The surface this nanobody covers on OP8BY_2147, a bacterial UPF0102 protein, combines a helix bearing aromatic, aliphatic and charged side chains with a proline-containing loop and the strand that follows it.

Target sequence: MEKDKVGSLPFGRWGEDIAAEYLEKKGFRILDRHFQFHHTEIDLVAHDGQYLVFIEVKTRSSGDFGCPEEAITERKKAHLRRAAEGYLYLNQLNNIDCRFDVISILFSDGQPPAIEHLVNAFE

Starting nanobody sequence: EVQLVESGGGLVQPGRSLTLSCAASGFSDGVVIYGWYRQAPGKQRELVAAILRDSTNYADSVKGRFTISRDNAKNSIYLQMNSLRPEDTALYYCARSELGLRDTSKSYWGQGTQVTVSS

Computed backbone of the complex, before any changes:
């Protein structure tokens, strides 16, 4: 019920809507959003040609302006890999080229958002 | 060329309503986000509401009182402002963000329409 009201969601959900639209415009086909496996999750799962792509959407606020881009921690990478393995298992997918992408969105107060797509951000 | 023309501002009493309109022209093959921003004298410009297709986002200070919408047939973006308060007094701008495939983003701004909420 309330989770279907996109306009009342935190910036994280708004950021994922932006990322999904951005990826669709680049020719990706979105397969799943907010995929959960045990205590791990993947923001978006999509096809990019032959690749099954697992996507992490990172959002930053204007208070972080000027800070270096924050890399994904090894712990977060492990969680993403575990979730991706769960996705492959639950969907009975084998011998599929996979990769992990990151979409970083900057929400600056007083300005429209900026977006960066890091293809194959880690293995 | 992208052009954004705002209208509908004015002087209103607290508790009343106004509808702002933004006539947009120009097209894009990228992701397009429309938003309403406002700036009071001496303050930084802040987001009020934004819309991406049917997905919307609102500043906490206006949730439940303001509604952003778009009419694709008229190429127009609207901001319905209900239960107006003195702190809503500001110059309101329509903005368009284009998230390109090779460039990060481009922003276009209207000239603004003044909203004044006063007794």
């Amino acid at each position: 019920m309330e989770k279907d009201k996109v306009g009342s969601l935190p910036f994280g959900r708004w950021g994922e809507d932006i990322a999904a639209e951005y990826l669709e415009k680049k020719g990706f086909r979105i397969l799943d959003r907010h995929f959960q496996f045990h205590h791990t999750e993947i923001d978006l799962v999509a096809h990019d040609g032959q690749y099954l792509v697992f996507i992490e959407v990172k959002t930053r606020s204007s208070g972080d302006f000027g800070c270096p881009e924050e890399a994904i921690t090894e712990r977060k990478k492990a969680h993403l890999r575990r979730a991706a393995e769960g996705y492959l298992y639950l969907n009975q997918l084998n011998n599929i080229d996979c990769r992990f992408d990151v979409i970083s969105i900057l929400f600056s107060d007083g300005q429209p958002p900026a977006i960066e797509h890091l293809v194959n951000a880690f293995e | 060329e992208v052009q954004l023309v705002e209208s509908g501002g004015g002087l209103v009493q607290p508790g009343r309503s106004l509808t702002l309109s933004c006539a947009a022209s120009g097209f894009s093959d990228g992701v397009v986000i429309y938003g309403w921003y406002r700036q009071a004298p001496g303050k930084q410009r802040e987001l009020v509401a934004a819309i991406l297709r049917d997905s919307t986002n609102y500043a906490d200070s206006v949730k439940g009182r303001f509604t952003i919408s778009r009419d694709n047939a008229k190429n127009s973006i609207y901001l319905q402002m209900n239960s107006l308060r003195p702190e809503d007094t500001a110059l309101y701008y329509c903005a368009r963000s284009e998230l390109g495939l090779r460039d990060t983003s481009k922003s276009y701004w209207g000239q603004g329409t003044q909203v004044t909420v006063s007794s």

Numbering runs sequentially along each chain, with no antibody scheme applied. All structures and binding effects here are model predictions, so experiments might show something different.

In the starting design, CDR1 and CDR2 lie along the target helix from W14 to K25. CDR3 reaches the end of that helix as well as target P112 and I115, while framework residues Y37, R45 and W109 meet the target loop from G110 to P112. Every substitution is in the binder, and each variant is built on, and compared with, the best design so far.

Together, S55→M in CDR2 and S97→I in CDR3 are predicted to weaken binding. Methionine still rests against target W14 and D17 but cannot make the serine's hydrogen bond to D17. Isoleucine adds target P113 to the existing P112 contact, while binder Y37 loses P112, and binder L47 and A50 gain target F11. The missing hydrogen bond is a plausible cost, though neither substitution is tested alone.

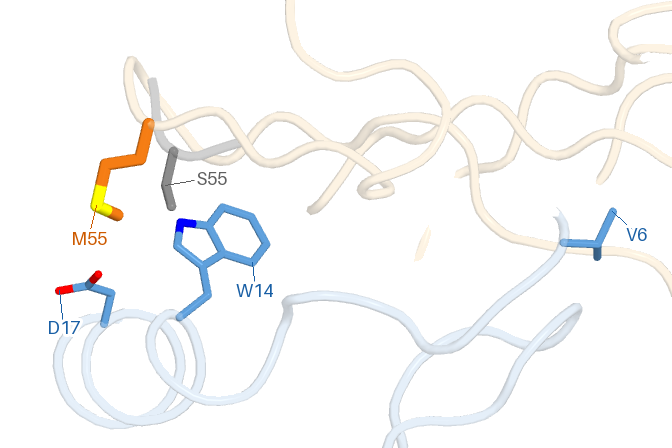
S55→M, with the old side chain in gray, the new one in orange, and target V6, W14 and D17 in blue. In every panel, a dashed line is a polar contact in that particular model; some don't hold up in repeat predictions, and the text doesn't count them.

With S97→T and S107→V, both in CDR3, the modelled interface improves. Both positions touch target P112 before and after. The small β-branched side chains probably offer the proline ring more nonpolar surface than serines do, although their separate shares are unknown. Binder Y37 loses its hydrogen bond to the backbone of target Q111, but the pair is carried forward.

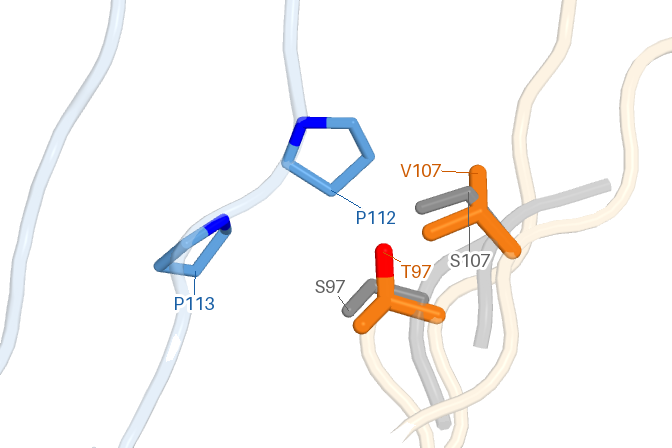
S97→T and S107→V beside target P112 and P113.

G100→L in CDR3 is predicted to stabilize the complex. Glycine only grazes target Y22, whereas the leucine hydrogen-bonds to it through its backbone. Since the new bond involves the binder's main chain, leucine may help by restricting a flexible loop to a suitable shape. The substitution is kept.

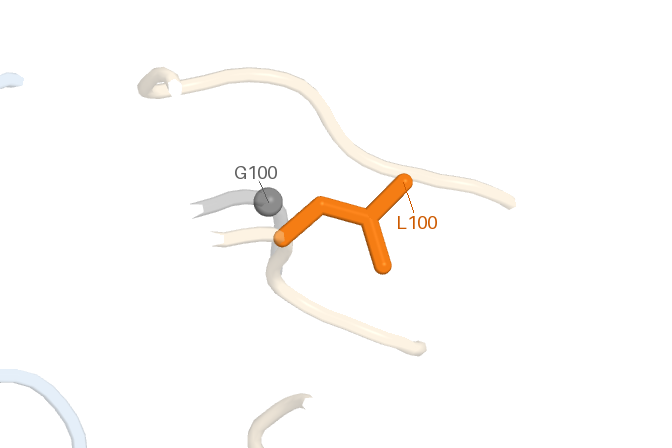
G100→L, with no target residue near enough to be drawn.

Combining N57→R in CDR2 with D103→N in CDR3 sends computed binding down. Arginine keeps target W14 and adds F11, and binder T56 gains hydrogen bonds to the backbone of target G7 and L9. Asparagine retains its backbone bond to target Y22 and the bond to the backbone of H117, but loses the other hydrogen bond to Y22 and the close fit against H117. Those losses may outweigh the gains, though either substitution could be responsible.

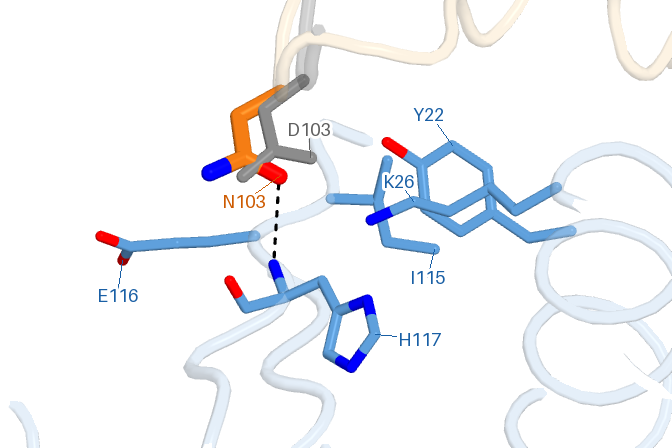
D103→N among target Y22, K26, I115, E116 and H117.

T56→G in CDR2 is predicted to destabilize the complex severely. Threonine makes only glancing contact with target W14, and glycine makes no lasting contact. The neighbours change more: binder S55 no longer nestles against target W14 and D17, and binder L52 trades target E21 for D17. This suggests that threonine supports the shape of CDR2, which a flexible glycine would loosen.

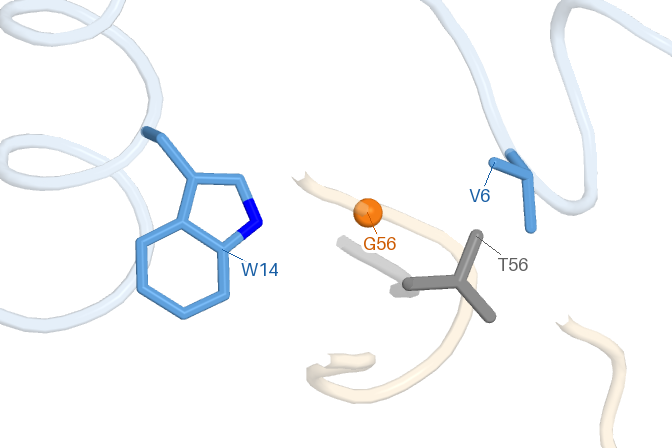
T56→G near target V6 and W14.

For S105→T in CDR3, computed binding goes up. Serine has no consistent contact with the target, while threonine brushes target P113, A114 and I115. Its extra methyl group may fill a little space or steady the loop, but such light contacts explain little by themselves. T105 joins the best design so far.

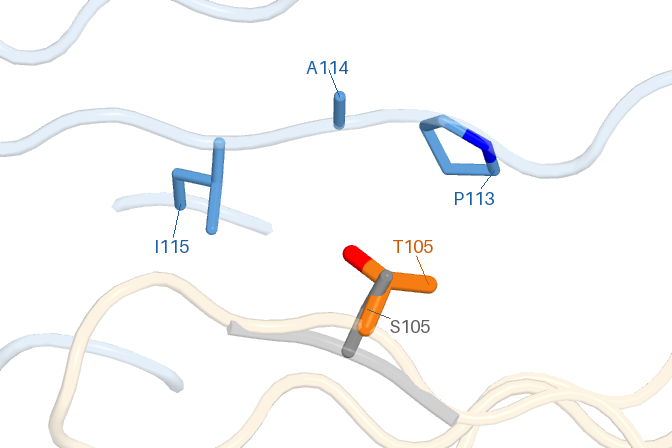
S105→T alongside target P113, A114 and I115.

When CDR2 takes both A50→I and N57→E, the modelled interface deteriorates sharply. Both positions still touch target W14, but binder L52 loses target E21 and binder S55 no longer sits snugly against target D17. Isoleucine could crowd the tryptophan and displace the loop, or glutamate could be unwelcome near an acidic stretch of helix. The pair does not distinguish these explanations.

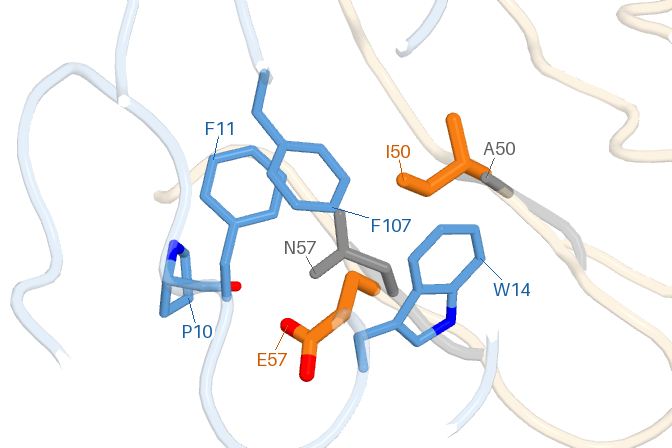
A50→I and N57→E with target P10, F11, W14 and F107.

D103→L is predicted to weaken binding greatly. Aspartate hydrogen-bonds to target Y22 and the backbone of H117 and lies against E116, whereas leucine holds no stable contact. Binder L100 also loses its bond to target Y22, and binder L101 leaves target K26. Leucine branches like aspartate but lacks its oxygens, so the polar network probably anchors this whole stretch of CDR3.

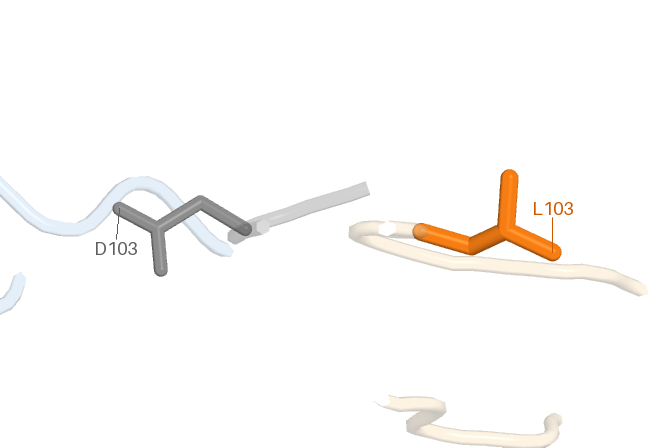
D103→L, with the old binder overlaid on the new pose and no target residue close enough to draw.

At the same position, D103→K lowers computed binding. Lysine merely skims target Y22, I115 and E116, and the aspartate's hydrogen bonds disappear. Target P112 gains contact with binder T105 but loses binder W109. Polarity alone seems insufficient here: a long, positive hydrogen-bond donor is a poor substitute for a short acceptor.

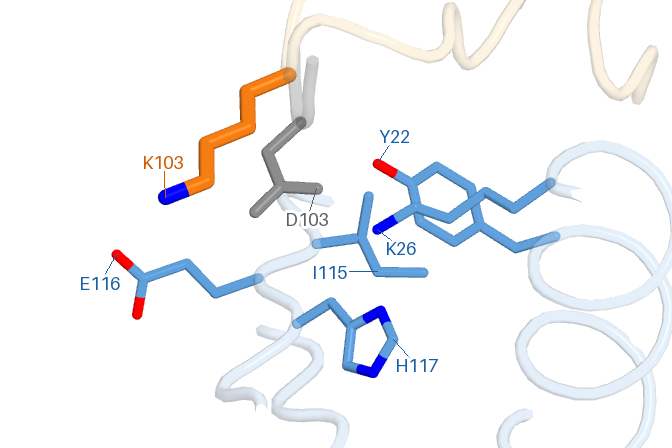
D103→K with target Y22, K26, I115, E116 and H117.

R53→L in CDR2 is predicted to destabilize the complex. Arginine lies against target E21 and forms a salt bridge with it, while leucine scarcely reaches that glutamate. The likely cost is the charge pair, which a shorter, nonpolar side chain cannot supply.

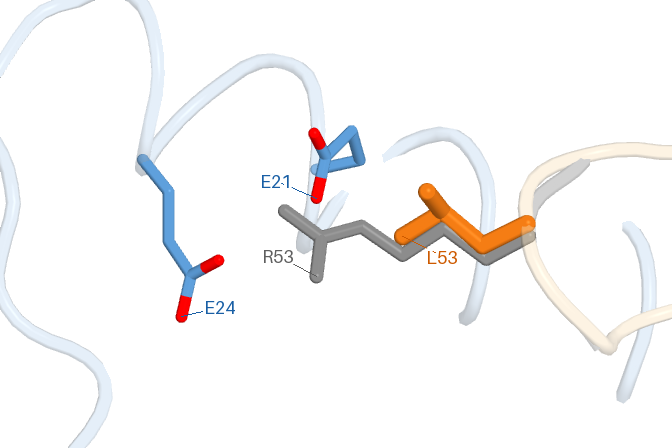
R53→L opposite target E21 and E24.

With the charge reversal R53→E, the modelled interface deteriorates. The salt bridge gives way to a negative charge close to target E21. Read alongside the leucine variant, this suggests that the acidic patch favors a positive partner.

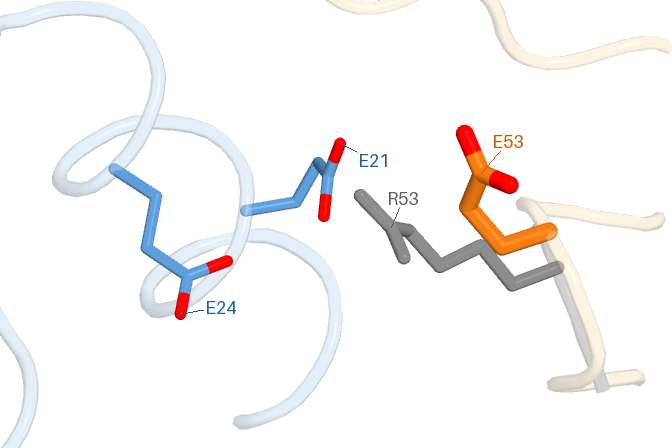
R53→E facing target E21 and E24.

Pairing G30→E in CDR1 with S55→H in CDR2 brings computed binding down steeply. Position 30 loses its faint contact with target K25. Histidine stays against target D17 but gives up the hydrogen bond to it and the contact with W14. Binder V31 loses target Y22 and binder L99 loses target I115, and a new salt bridge from binder D103 to target K26 does not compensate. Both positions may need small residues, although their effects are not separated.

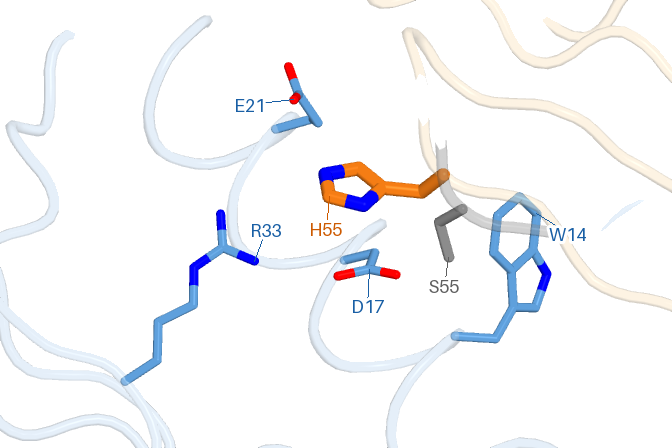
S55→H with target W14, D17, E21 and R33.

I51→L in CDR2 is predicted to weaken binding. Both isomers make only marginal contact with target W14, so the contacts do not explain the result. Moving the side-chain branch might alter how the nanobody supports CDR2 from within.

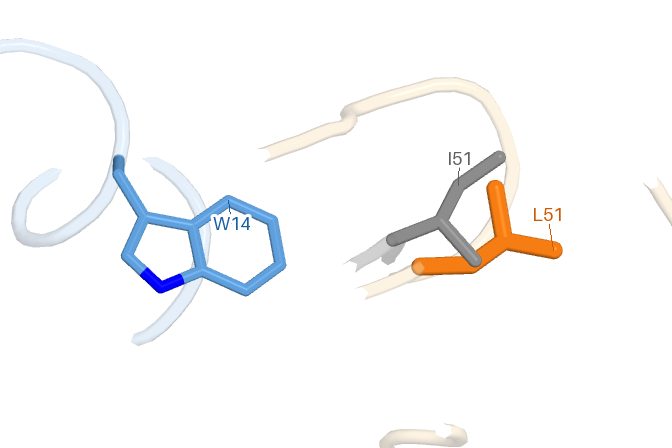
I51→L near target W14.

G30→D and I33→F, both in CDR1, are predicted to destabilize the complex markedly. Aspartate loses the glycine's light touch on target K25. Phenylalanine keeps target W14 and reaches F11, P112 and P113, but abandons I18. Binder V31 loses target E21 and Y22, and binder S55 loses its close fit to target D17, while binder V32 gains target K25. CDR1 appears to sit differently on the helix, which could follow from the larger ring, the loss of glycine or both.

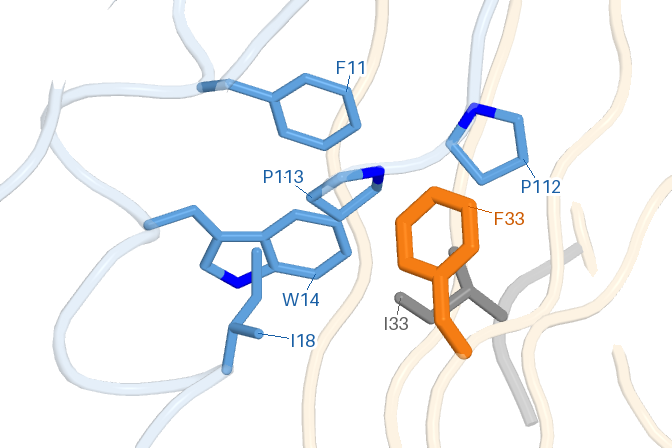
I33→F among target F11, W14, I18, P112 and P113.

With D29→F in CDR1 and L99→F in CDR3, the modelled interface deteriorates badly. Position 29 goes from grazing target K25 to bonding with it through the binder backbone, and binder L47 and N57 gain target P10. F99 keeps target I115 but exchanges Y22 for I18 and P113, and binder L100 loses its hydrogen bond to target Y22. Disruption around that tyrosine is a plausible cause, though F29 may contribute too.

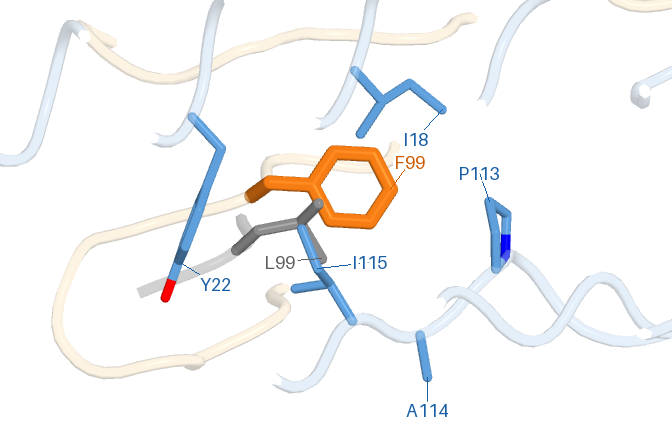
L99→F with target I18, Y22, P113, A114 and I115.

On its own, N57→Y takes computed binding down. Tyrosine preserves the contact with target W14 and adds P10 and F11, so no lost contact accounts for the outcome. Reaching the segment ahead of the target helix may bring too little benefit to pay for accommodating a large ring.

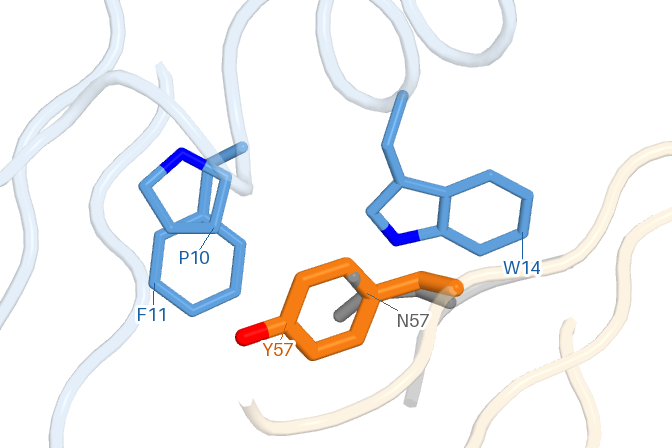
N57→Y beside target P10, F11 and W14.

N57→L together with D103→N is predicted to weaken binding. Leucine keeps target W14 and adds L9. Asparagine again loses a hydrogen bond to target Y22, while keeping the backbone bond to it and the contacts with E116 and H117. This fits a preference for a carboxylate at binder position 103, but D103→N is never tested without a change at 57.

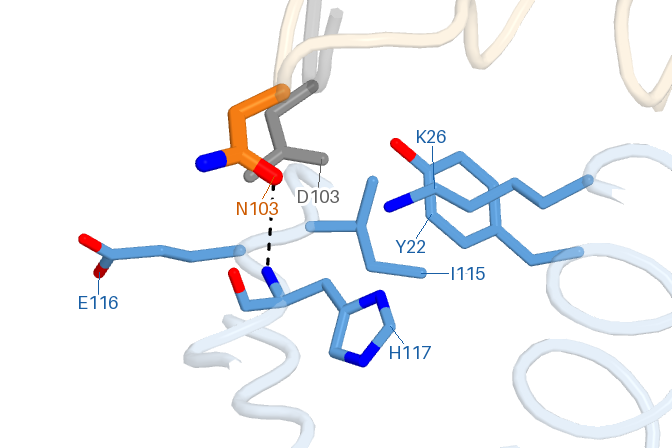
D103→N next to target Y22, K26, I115, E116 and H117.

The best design overall carries S97→T, G100→L, S105→T and S107→V, all in CDR3. Its interface is modelled with confidence, and its computed binding is far above that of the starting design.

Final nanobody sequence: EVQLVESGGGLVQPGRSLTLSCAASGFSDGVVIYGWYRQAPGKQRELVAAILRDSTNYADSVKGRFTISRDNAKNSIYLQMNSLRPEDTALYYCARTELLLRDTTKVYWGQGTQVTVSS

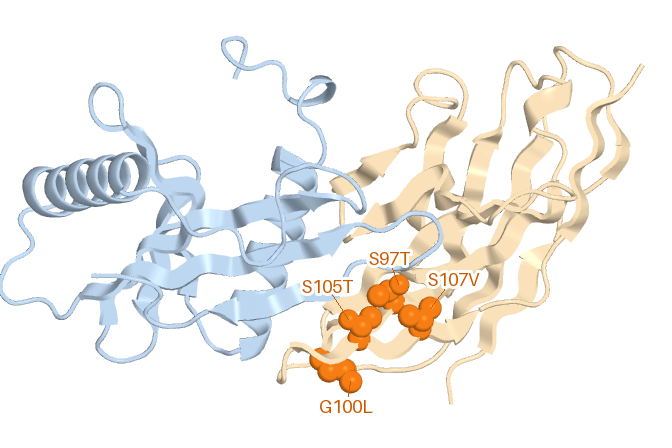
The whole final complex, with the target in pale blue, the binder in pale orange and the side chains that differ from the start as orange spheres.

Along the helix, the predictions favor a binder that covers target W14, I18 and Y22 with modest aliphatic side chains, here V31, I33, A50, L52 and L99. The acidic edge calls for polar partners: a small hydrogen-bond donor at binder position 55 for target D17, and arginine at binder position 53 for target E21. The binder's I51, T56 and N57 are best left in place, as every variant that changes them ranks lower.

In CDR3, the predictions favor aspartate at 103, linking target Y22 with the backbone of H117, and leucine at binder position 100, whose backbone also bonds to that tyrosine. Small β-branched residues suit the target's proline loop, with binder T97 and V107 against target P112 and binder T105 near the start of the strand. Framework residues Y37, R45 and W109 complete the cover of that loop.

The changes to avoid, by these predictions, are removing or reversing the charge at binder positions 53 and 103 and placing glycine at 56. Larger side chains at 29, 30, 33, 50, 55 and 99 also look risky, although that evidence comes only from paired substitutions. Several lower-ranked variants touch new target residues, so preserving the fit along the helix and the hydrogen bonds around target Y22 appears to matter more than widening the footprint.